# Nanobody side chains at the ABRACL interface

The target is the Costars family protein ABRACL: MVLVSHPSRSSNVLRSAAPATERKRSASEKMNVEHEITLLVDEIRRLGSKNADGKTSVKFGVLFNDDKCANLFEALVGTLKAAKRKKIITFNGELLLQGVHDNVDVILLQE

The starting binder is a nanobody, numbered sequentially rather than by an antibody scheme: DVQLQASGGGSVQAGGSLRLSCVASQNISSLDFIGWYRQVPGSQRERVALIVGDRIIYAGSVEGRFTISRDNAKNSIYLQMNNLKPEDSAVYYCRAYLGGSYWGQGTQVTVSS

The predicted pose of the binder on its target:
């Protein structure tokens, strides 16, 4: 059991491909979701701007294509989904695909 | 252009400790982030511990055992690794990001059971 840039292989791009681990709980060993969400909030504030409701909002494509975010987050979409589940951010829909959902607004709910 | 030099690797028995050091060629407080990654042969480099502004983050597998710190006067960061396990064996790299990535040379950590 192992780790990790190949069985579970670190990245300055977004992903690592870990086989065995198996996929059950190995993810907790490679990422602390609470820490990732705090970084995400900082980056939404850096790259976003206030919308008509006074909340900080940023396009998904802006986050995904930002060089710092690409080098900081191992799994940006996973972190976004986790933050949505915790009601720290919101965005419409369940999928965030590059090129398709670049104009989806990611909105910070807690200020 | 940021140059980084890592040191402090070595061999140790499980349960032991090591302290890694990384010296940067410029002021580390001006970097977007700086920290430690590790790589087992055949795998991608993985984040171990990172300083991003005022935040410190750790991989879940090392939290509570490893401590990253910095000394701005020496342009250095450190990784104190306690209660080492065989799965911590890897080449450890320091990384700085400032508009691009800069990597230090790796330092081997080997933990025998």
């Amino acid at each position: 059991m192992v780790l990790v840039s190949h069985p579970s292989r670190s990245s300055n791009v977004l992903r690592s491909a870990a086989p065995a681990t198996e996929r059950k709980r190995s993810a907790s060993e490679k990422m602390n979701v609470e820490h990732e969400i705090t970084l995400l909030v900082d980056e939404i504030r850096r790259l976003g701007s206030k919308n008509a409701d006074g909340k900080t909002s940023v396009k998904f494509g802006v986050l995904f294509n930002d060089d710092k975010c690409a080098n900081l987050f191992e799994a940006l979409v996973g972190t976004l989904k986790a933050a949505k589940r915790k009601k720290i951010i919101t965005f419409n829909g369940e999928l965030l695909l590059q090129g398709v959902h670049d104009n989806v607004d990611v909105i910070l709910l807690q200020e | 252009d940021v140059q980084l030099q890592a040191s402090g690797g070595g061999s140790v028995q499980a349960g032991g400790s090591l302290r890694l050091s990384c010296v940067a060629s410029q002021n580390i407080s001006s970097l977007d982030f700086i920290g430690w990654y590790r790589q087992v042969p055949g795998s991608q480099r993985e984040r171990v511990a990172l300083i991003v502004g005022d935040r410190i983050i750790y991989a879940g597998s090392v939290e509570g055992r490893f401590t990253i710190s910095r000394d701005n006067a020496k342009n250095s960061i450190y990784l104190q690794m306690n209660n080492l396990k065989p799965e911590d064996s890897a080449v450890y790299y320091c990384r700085a990001y400032l508009g691009g990535s800069y990597w230090g040379q790796g330092t081997q950590v080997t933990v025998s059971s």

All structures and binding effects here are model predictions, and experiments could show otherwise.

## CDR1 and CDR3 contacts

Y97R is expected to reduce affinity sharply relative to the reference, the best design so far. In the reference, CDR3 Tyr97 lies against the target's Asp67, Lys68 and Asn71 and hydrogen-bonds to the Asp67 backbone. With arginine, no reliable binding position emerges, suggesting that a flexible, positive side chain poorly replaces a flat ring beside Lys68.

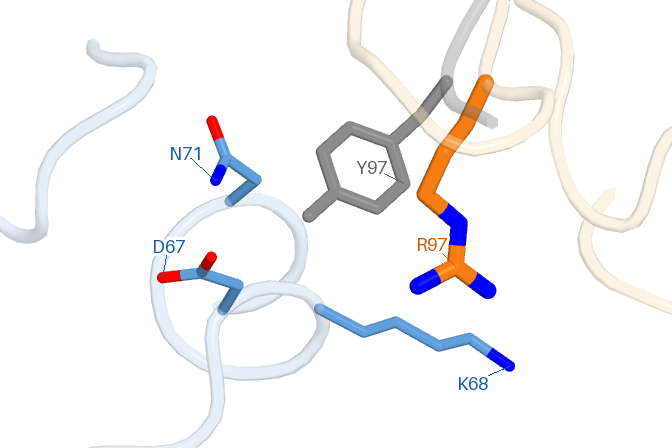
Y97R overlaid on the reference near Asp67, Lys68 and Asn71, with the old side chain gray, the new one orange and target residues blue. The close-ups each come from a single predicted structure, whose polar contacts are dashed; the text follows the consensus of the predictions, so the two can differ.

The D32N+R95H variant is far less likely to bind, by the model. CDR1 Asp32 normally rests against target Lys68, while CDR3 Arg95 hydrogen-bonds to Asn71, including its backbone. The variant's placement is uncertain. Losing the negative charge or arginine's reach could each be responsible.

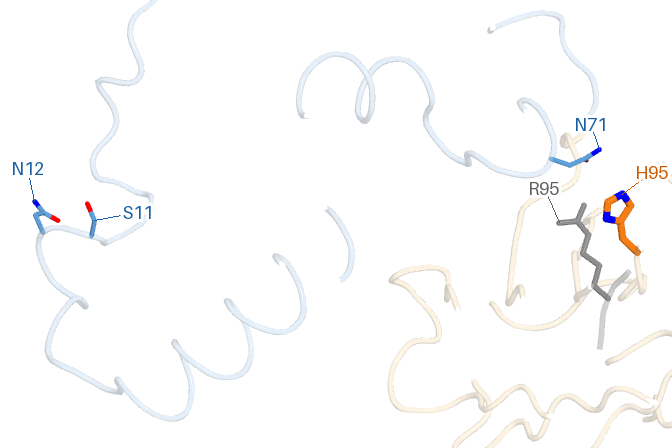
R95H with target Ser11, Asn12 and Asn71.

F33M+Y58D+Y97S is also expected to reduce affinity greatly. It removes three binder rings: Phe33 against target Asn71 and Leu72, Tyr58 grazing Asn32 and His35, and Tyr97 over Asp67, Lys68 and Asn71. No dependable complex results, plausibly through lost packing, though no single swap can be blamed.

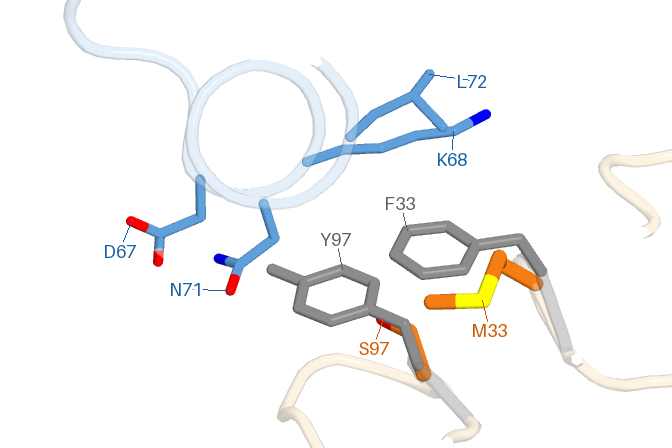
Y97S and F33M overlaid on the reference near target Asp67, Lys68, Asn71 and Leu72.

## CDR2 and the Lys68 edge

I56M+A59R leaves expected affinity about unchanged and is not kept. In CDR2, methionine only brushes target His35, as isoleucine does. Ala59 has no stable partner, and Arg59 merely skims target Glu29 and Asn32 as the binder shifts.

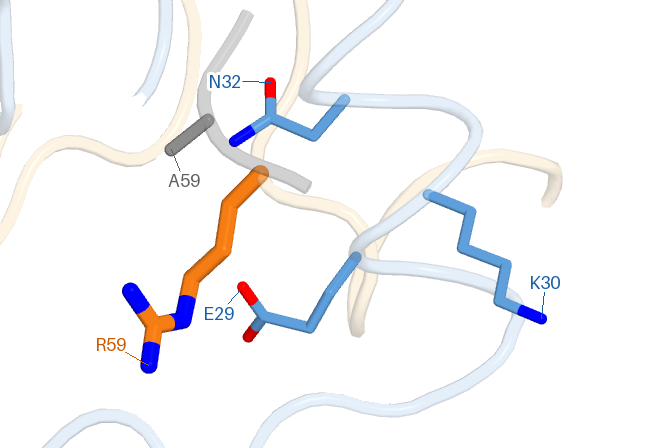
A59R with target Glu29, Lys30 and Asn32.

By the model, D32W makes binding much less likely. A bulky, neutral ring replaces the small acid beside target Lys68, and the binder cannot be placed with confidence. Crowding or lost charge attraction may explain this.

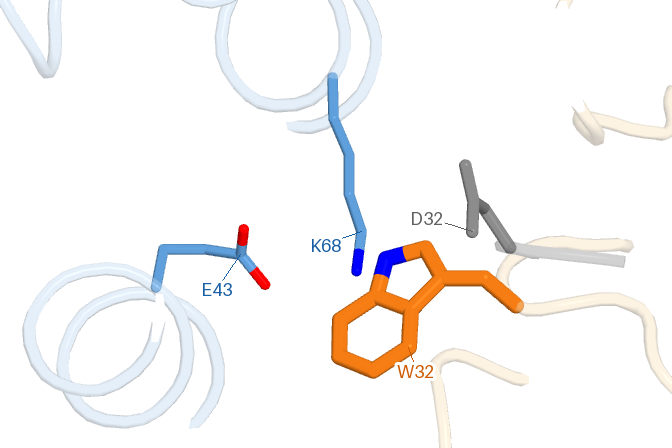
D32W overlaid on the reference near target Glu43 and Lys68.

L50I+I57A is expected to enhance affinity, and this variant becomes the reference. Both swaps lie in CDR2. Leu50 grazes only target Leu72, whereas Ile50 also brushes Met31 and Leu39. Ala57 keeps isoleucine's contact with target His35 but gives up Leu39.

The binder shifts, bringing framework Arg47 against target Met31 and forming a backbone-to-backbone hydrogen bond between binder Tyr58 and target Asn32. These gains apparently outweigh Tyr97 leaving target Lys68 and binder Arg55 approaching the like-charged target Arg45. The smaller alanine may permit this new seating, but the swaps are not tested separately.

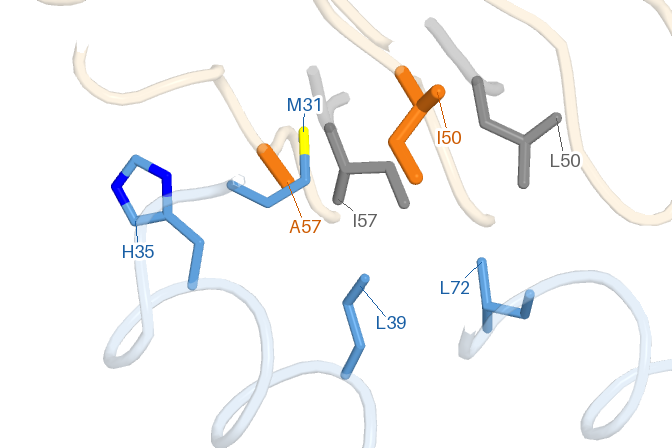
I57A and L50I with target Met31, His35, Leu39 and Leu72.

A large reduction in affinity is expected for D32S+R55E+S101K. In the reference, CDR2 Arg55 lies along target Thr38, Leu39 and Asp42, forming a salt bridge with Asp42. Glutamate would face that acid with a like charge. The variant also removes the binder's acid beside Lys68 and puts lysine where CDR3 Ser101 skims Asn71. It finds no settled position, and the causes cannot be separated.

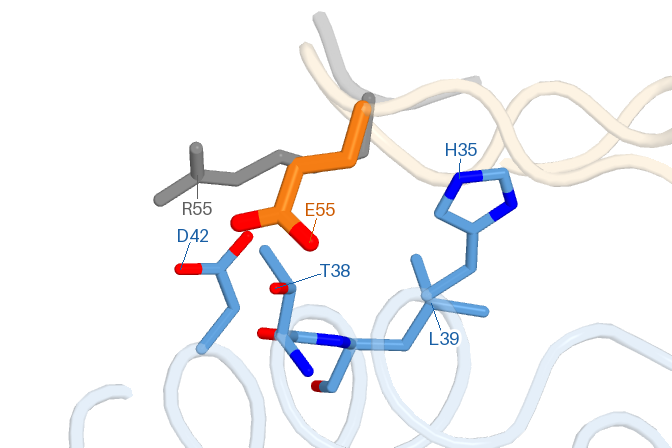
R55E overlaid on the reference near target His35, Thr38, Leu39 and Asp42.

With I56M alone, the binder is about as likely to bind, by the model, and the reference stands. Either side chain makes only glancing contact with target His35, which probably explains the tolerance.

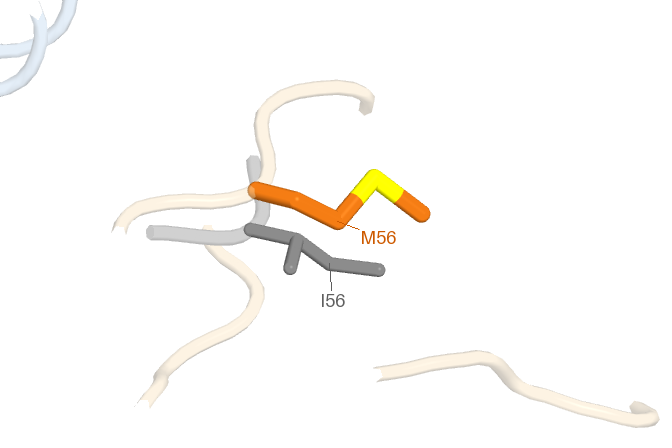
I56M, with no target residue near enough to be drawn.

## Around target Asp67 and Asn71

G99E is expected to reduce affinity substantially. CDR3 Gly99 sits lightly against target Asp67, whereas glutamate holds no steady contact, perhaps because the acids repel. The binder shifts and Tyr97 regains target Lys68. However, binder Tyr58 loses its packing and hydrogen bond with His35, and framework Gly60 loses its backbone bond with target Lys30. A swap in one loop can thus disturb distant contacts.

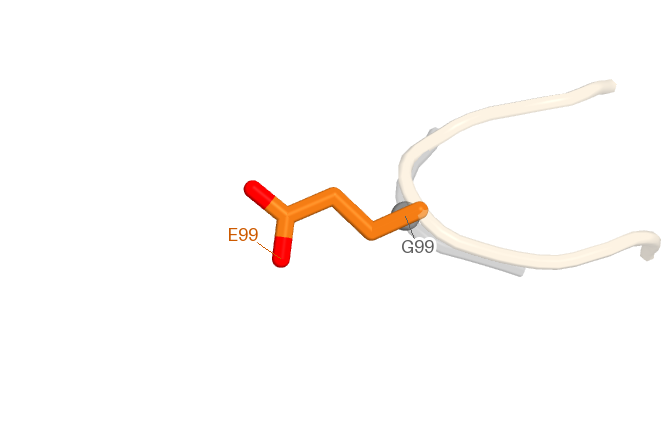
G99E with the reference binder overlaid on the new pose and no target residue near enough to be drawn.

The I56M+L98S+S101T variant is more likely to bind, by the model, and all three swaps carry forward. Met56 still brushes target His35, CDR3 position 98 has no lasting partner before or after, and Thr101 grazes Asn71 as serine does. The binder shifts, but these contacts do not explain the gain. Since I56M alone is neutral, the CDR3 swaps or the combination presumably matter.

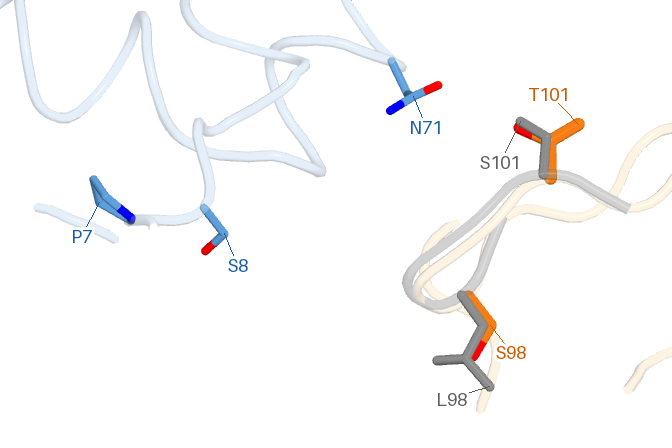
S101T and L98S with target Pro7, Ser8 and Asn71.

For F33Y+T101N, the model makes binding far less likely. The swaps add a hydroxyl to the ring lying against target Asn71 and Leu72, and replace the threonine at the edge of Asn71. The complex becomes uncertain. The hydroxyl may fit poorly in this partly nonpolar spot, although T101N could contribute.

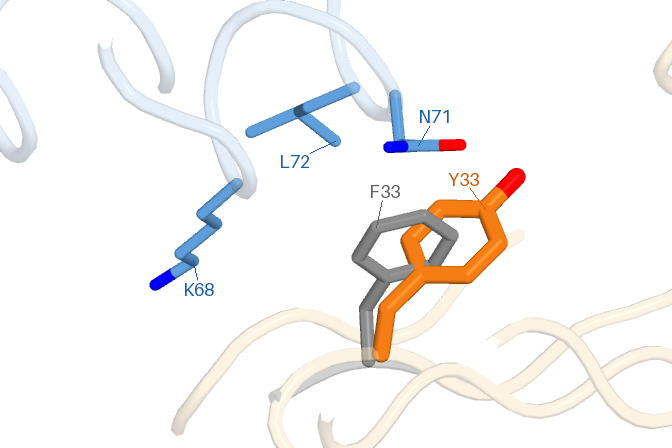
F33Y overlaid on the reference near target Lys68, Asn71 and Leu72.

## Around target His35, Leu39 and Leu72

A57V is expected to reduce affinity markedly. Valine keeps alanine's contact with target His35 and reaches Leu39, as the original isoleucine does. Yet the binder shifts, and framework Glu63 no longer rests against His35. Together with the earlier gain on removing isoleucine, this suggests that a branched side chain here hinders the preferred seating.

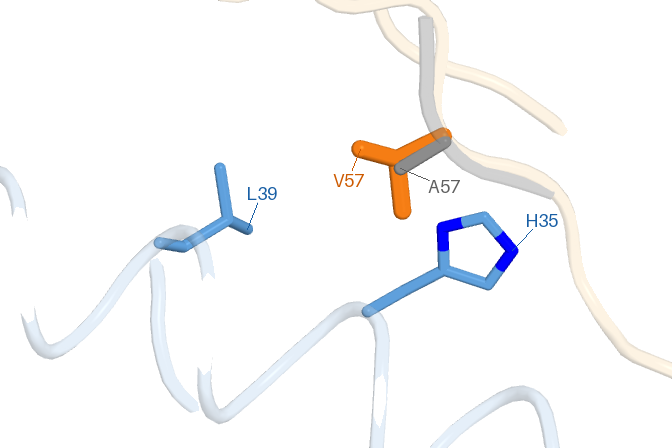
A57V near target His35 and Leu39, with the reference binder overlaid on the new pose.

V52I leaves the binder much less likely to bind, by the model. CDR2 Val52 sits against both target Leu39 and Leu72, while isoleucine trades Leu39 for Lys68. In the shifted complex, binder Arg55 packs against Asp42, and Arg95 and Thr101 gain hydrogen bonds to Asn71, while Tyr97 loses its own. The new contacts apparently cannot offset a poorer fit between the leucines.

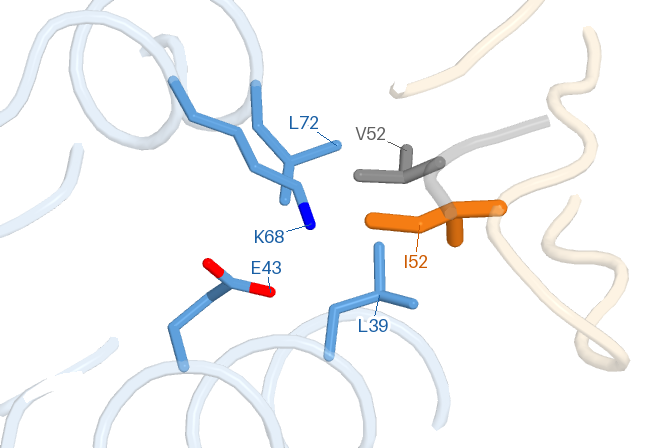
V52I with target Leu39, Glu43, Lys68 and Leu72.

Affinity is expected to fall steeply with F33L. Leucine keeps the hydrophobic character of binder Phe33, yet the model finds no convincing placement. This single swap suggests that target Asn71 and Leu72 need the ring's broad, flat surface.

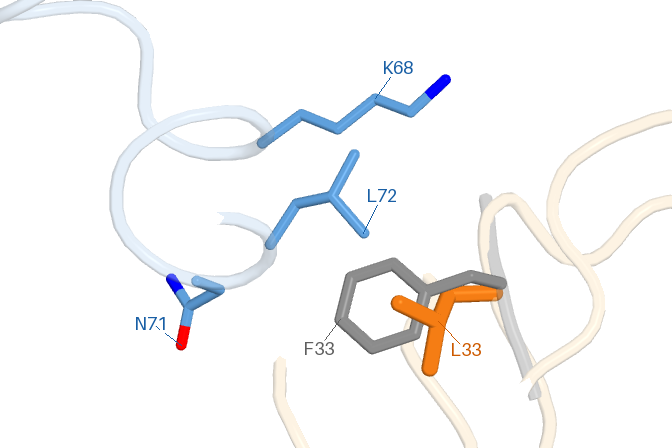
F33L overlaid on the reference near target Lys68, Asn71 and Leu72.

## CDR2 charges

A59R is expected to enhance affinity and joins the reference. Ala59 only skims target Ser28, Lys30, Met31 and Asn32, whereas arginine lies against Glu29 and Lys30 and hydrogen-bonds to the Glu29 backbone. As the binder shifts, its Arg47 gives up a salt bridge with target Glu36 and gains a bond to the Asn71 backbone. The same swap brings no gain alongside I56M in the starting design, so the intervening changes probably put arginine within useful reach.

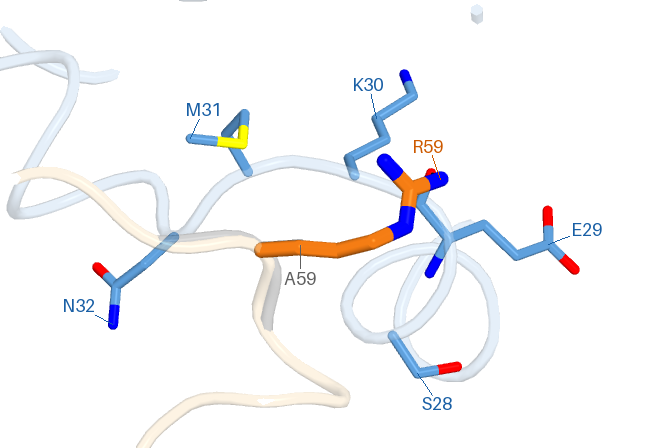
A59R near target Ser28 through Asn32, with the reference binder overlaid on the new pose.

R55G is expected to reduce affinity severely. Glycine removes both the packing against target Thr38 and Leu39 and the salt bridge with Asp42, and the binder has no well-defined position. Arginine's long stem and charged tip may both matter.

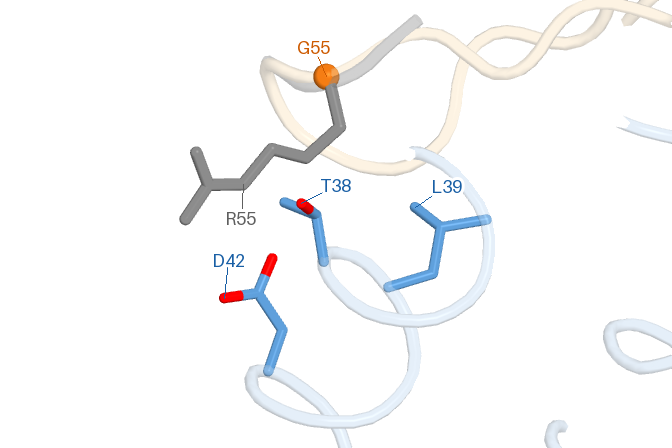
R55G overlaid on the reference near target Thr38, Leu39 and Asp42.

## The whole interface

The best design carries L50I+I56M+I57A+A59R+L98S+S101T. Its interface is confidently predicted, and by the model it is far more likely to bind than the starting nanobody.

Its sequence is: DVQLQASGGGSVQAGGSLRLSCVASQNISSLDFIGWYRQVPGSQRERVAIIVGDRMAYRGSVEGRFTISRDNAKNSIYLQMNNLKPEDSAVYYCRAYSGGTYWGQGTQVTVSS

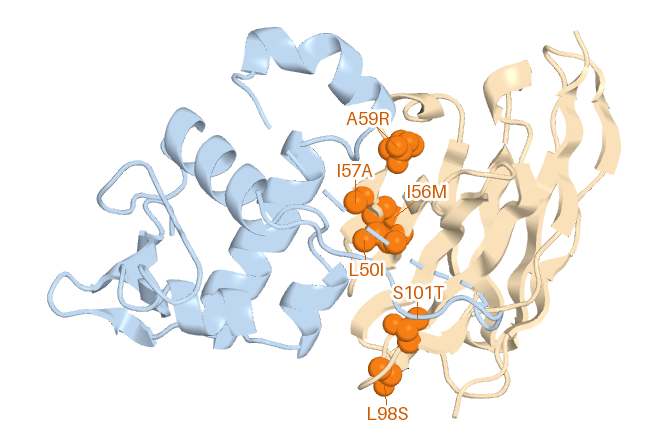
The final complex, with the target pale blue, the binder pale orange and side chains that differ from the start as orange spheres.

Against target Asp67, Lys68, Asn71 and Leu72, the predictions favor aromatic rings, specifically binder Phe33 and Tyr97, with the small acid Asp32 beside Lys68. Binder Arg47 and Arg95 supply hydrogen bonds here, although neither is tested alone. Target Leu39 and Leu72 suit the compact, hydrophobic Val52, and Asp42 suits the long, positive Arg55.

Near target His35, the predictions favor a small residue, Ala57. This appears to let binder Tyr58, Arg59, Gly60, Ser61 and Glu63 hydrogen-bond along the target from Ser28 to His35, often through backbone atoms. Binder position 56 accepts isoleucine or methionine.

The predictions disfavor removing the rings at binder positions 33 and 97, adding bulk at 32, 52 or 57, stripping the arginine from 55, and placing an acid at 99 near target Asp67.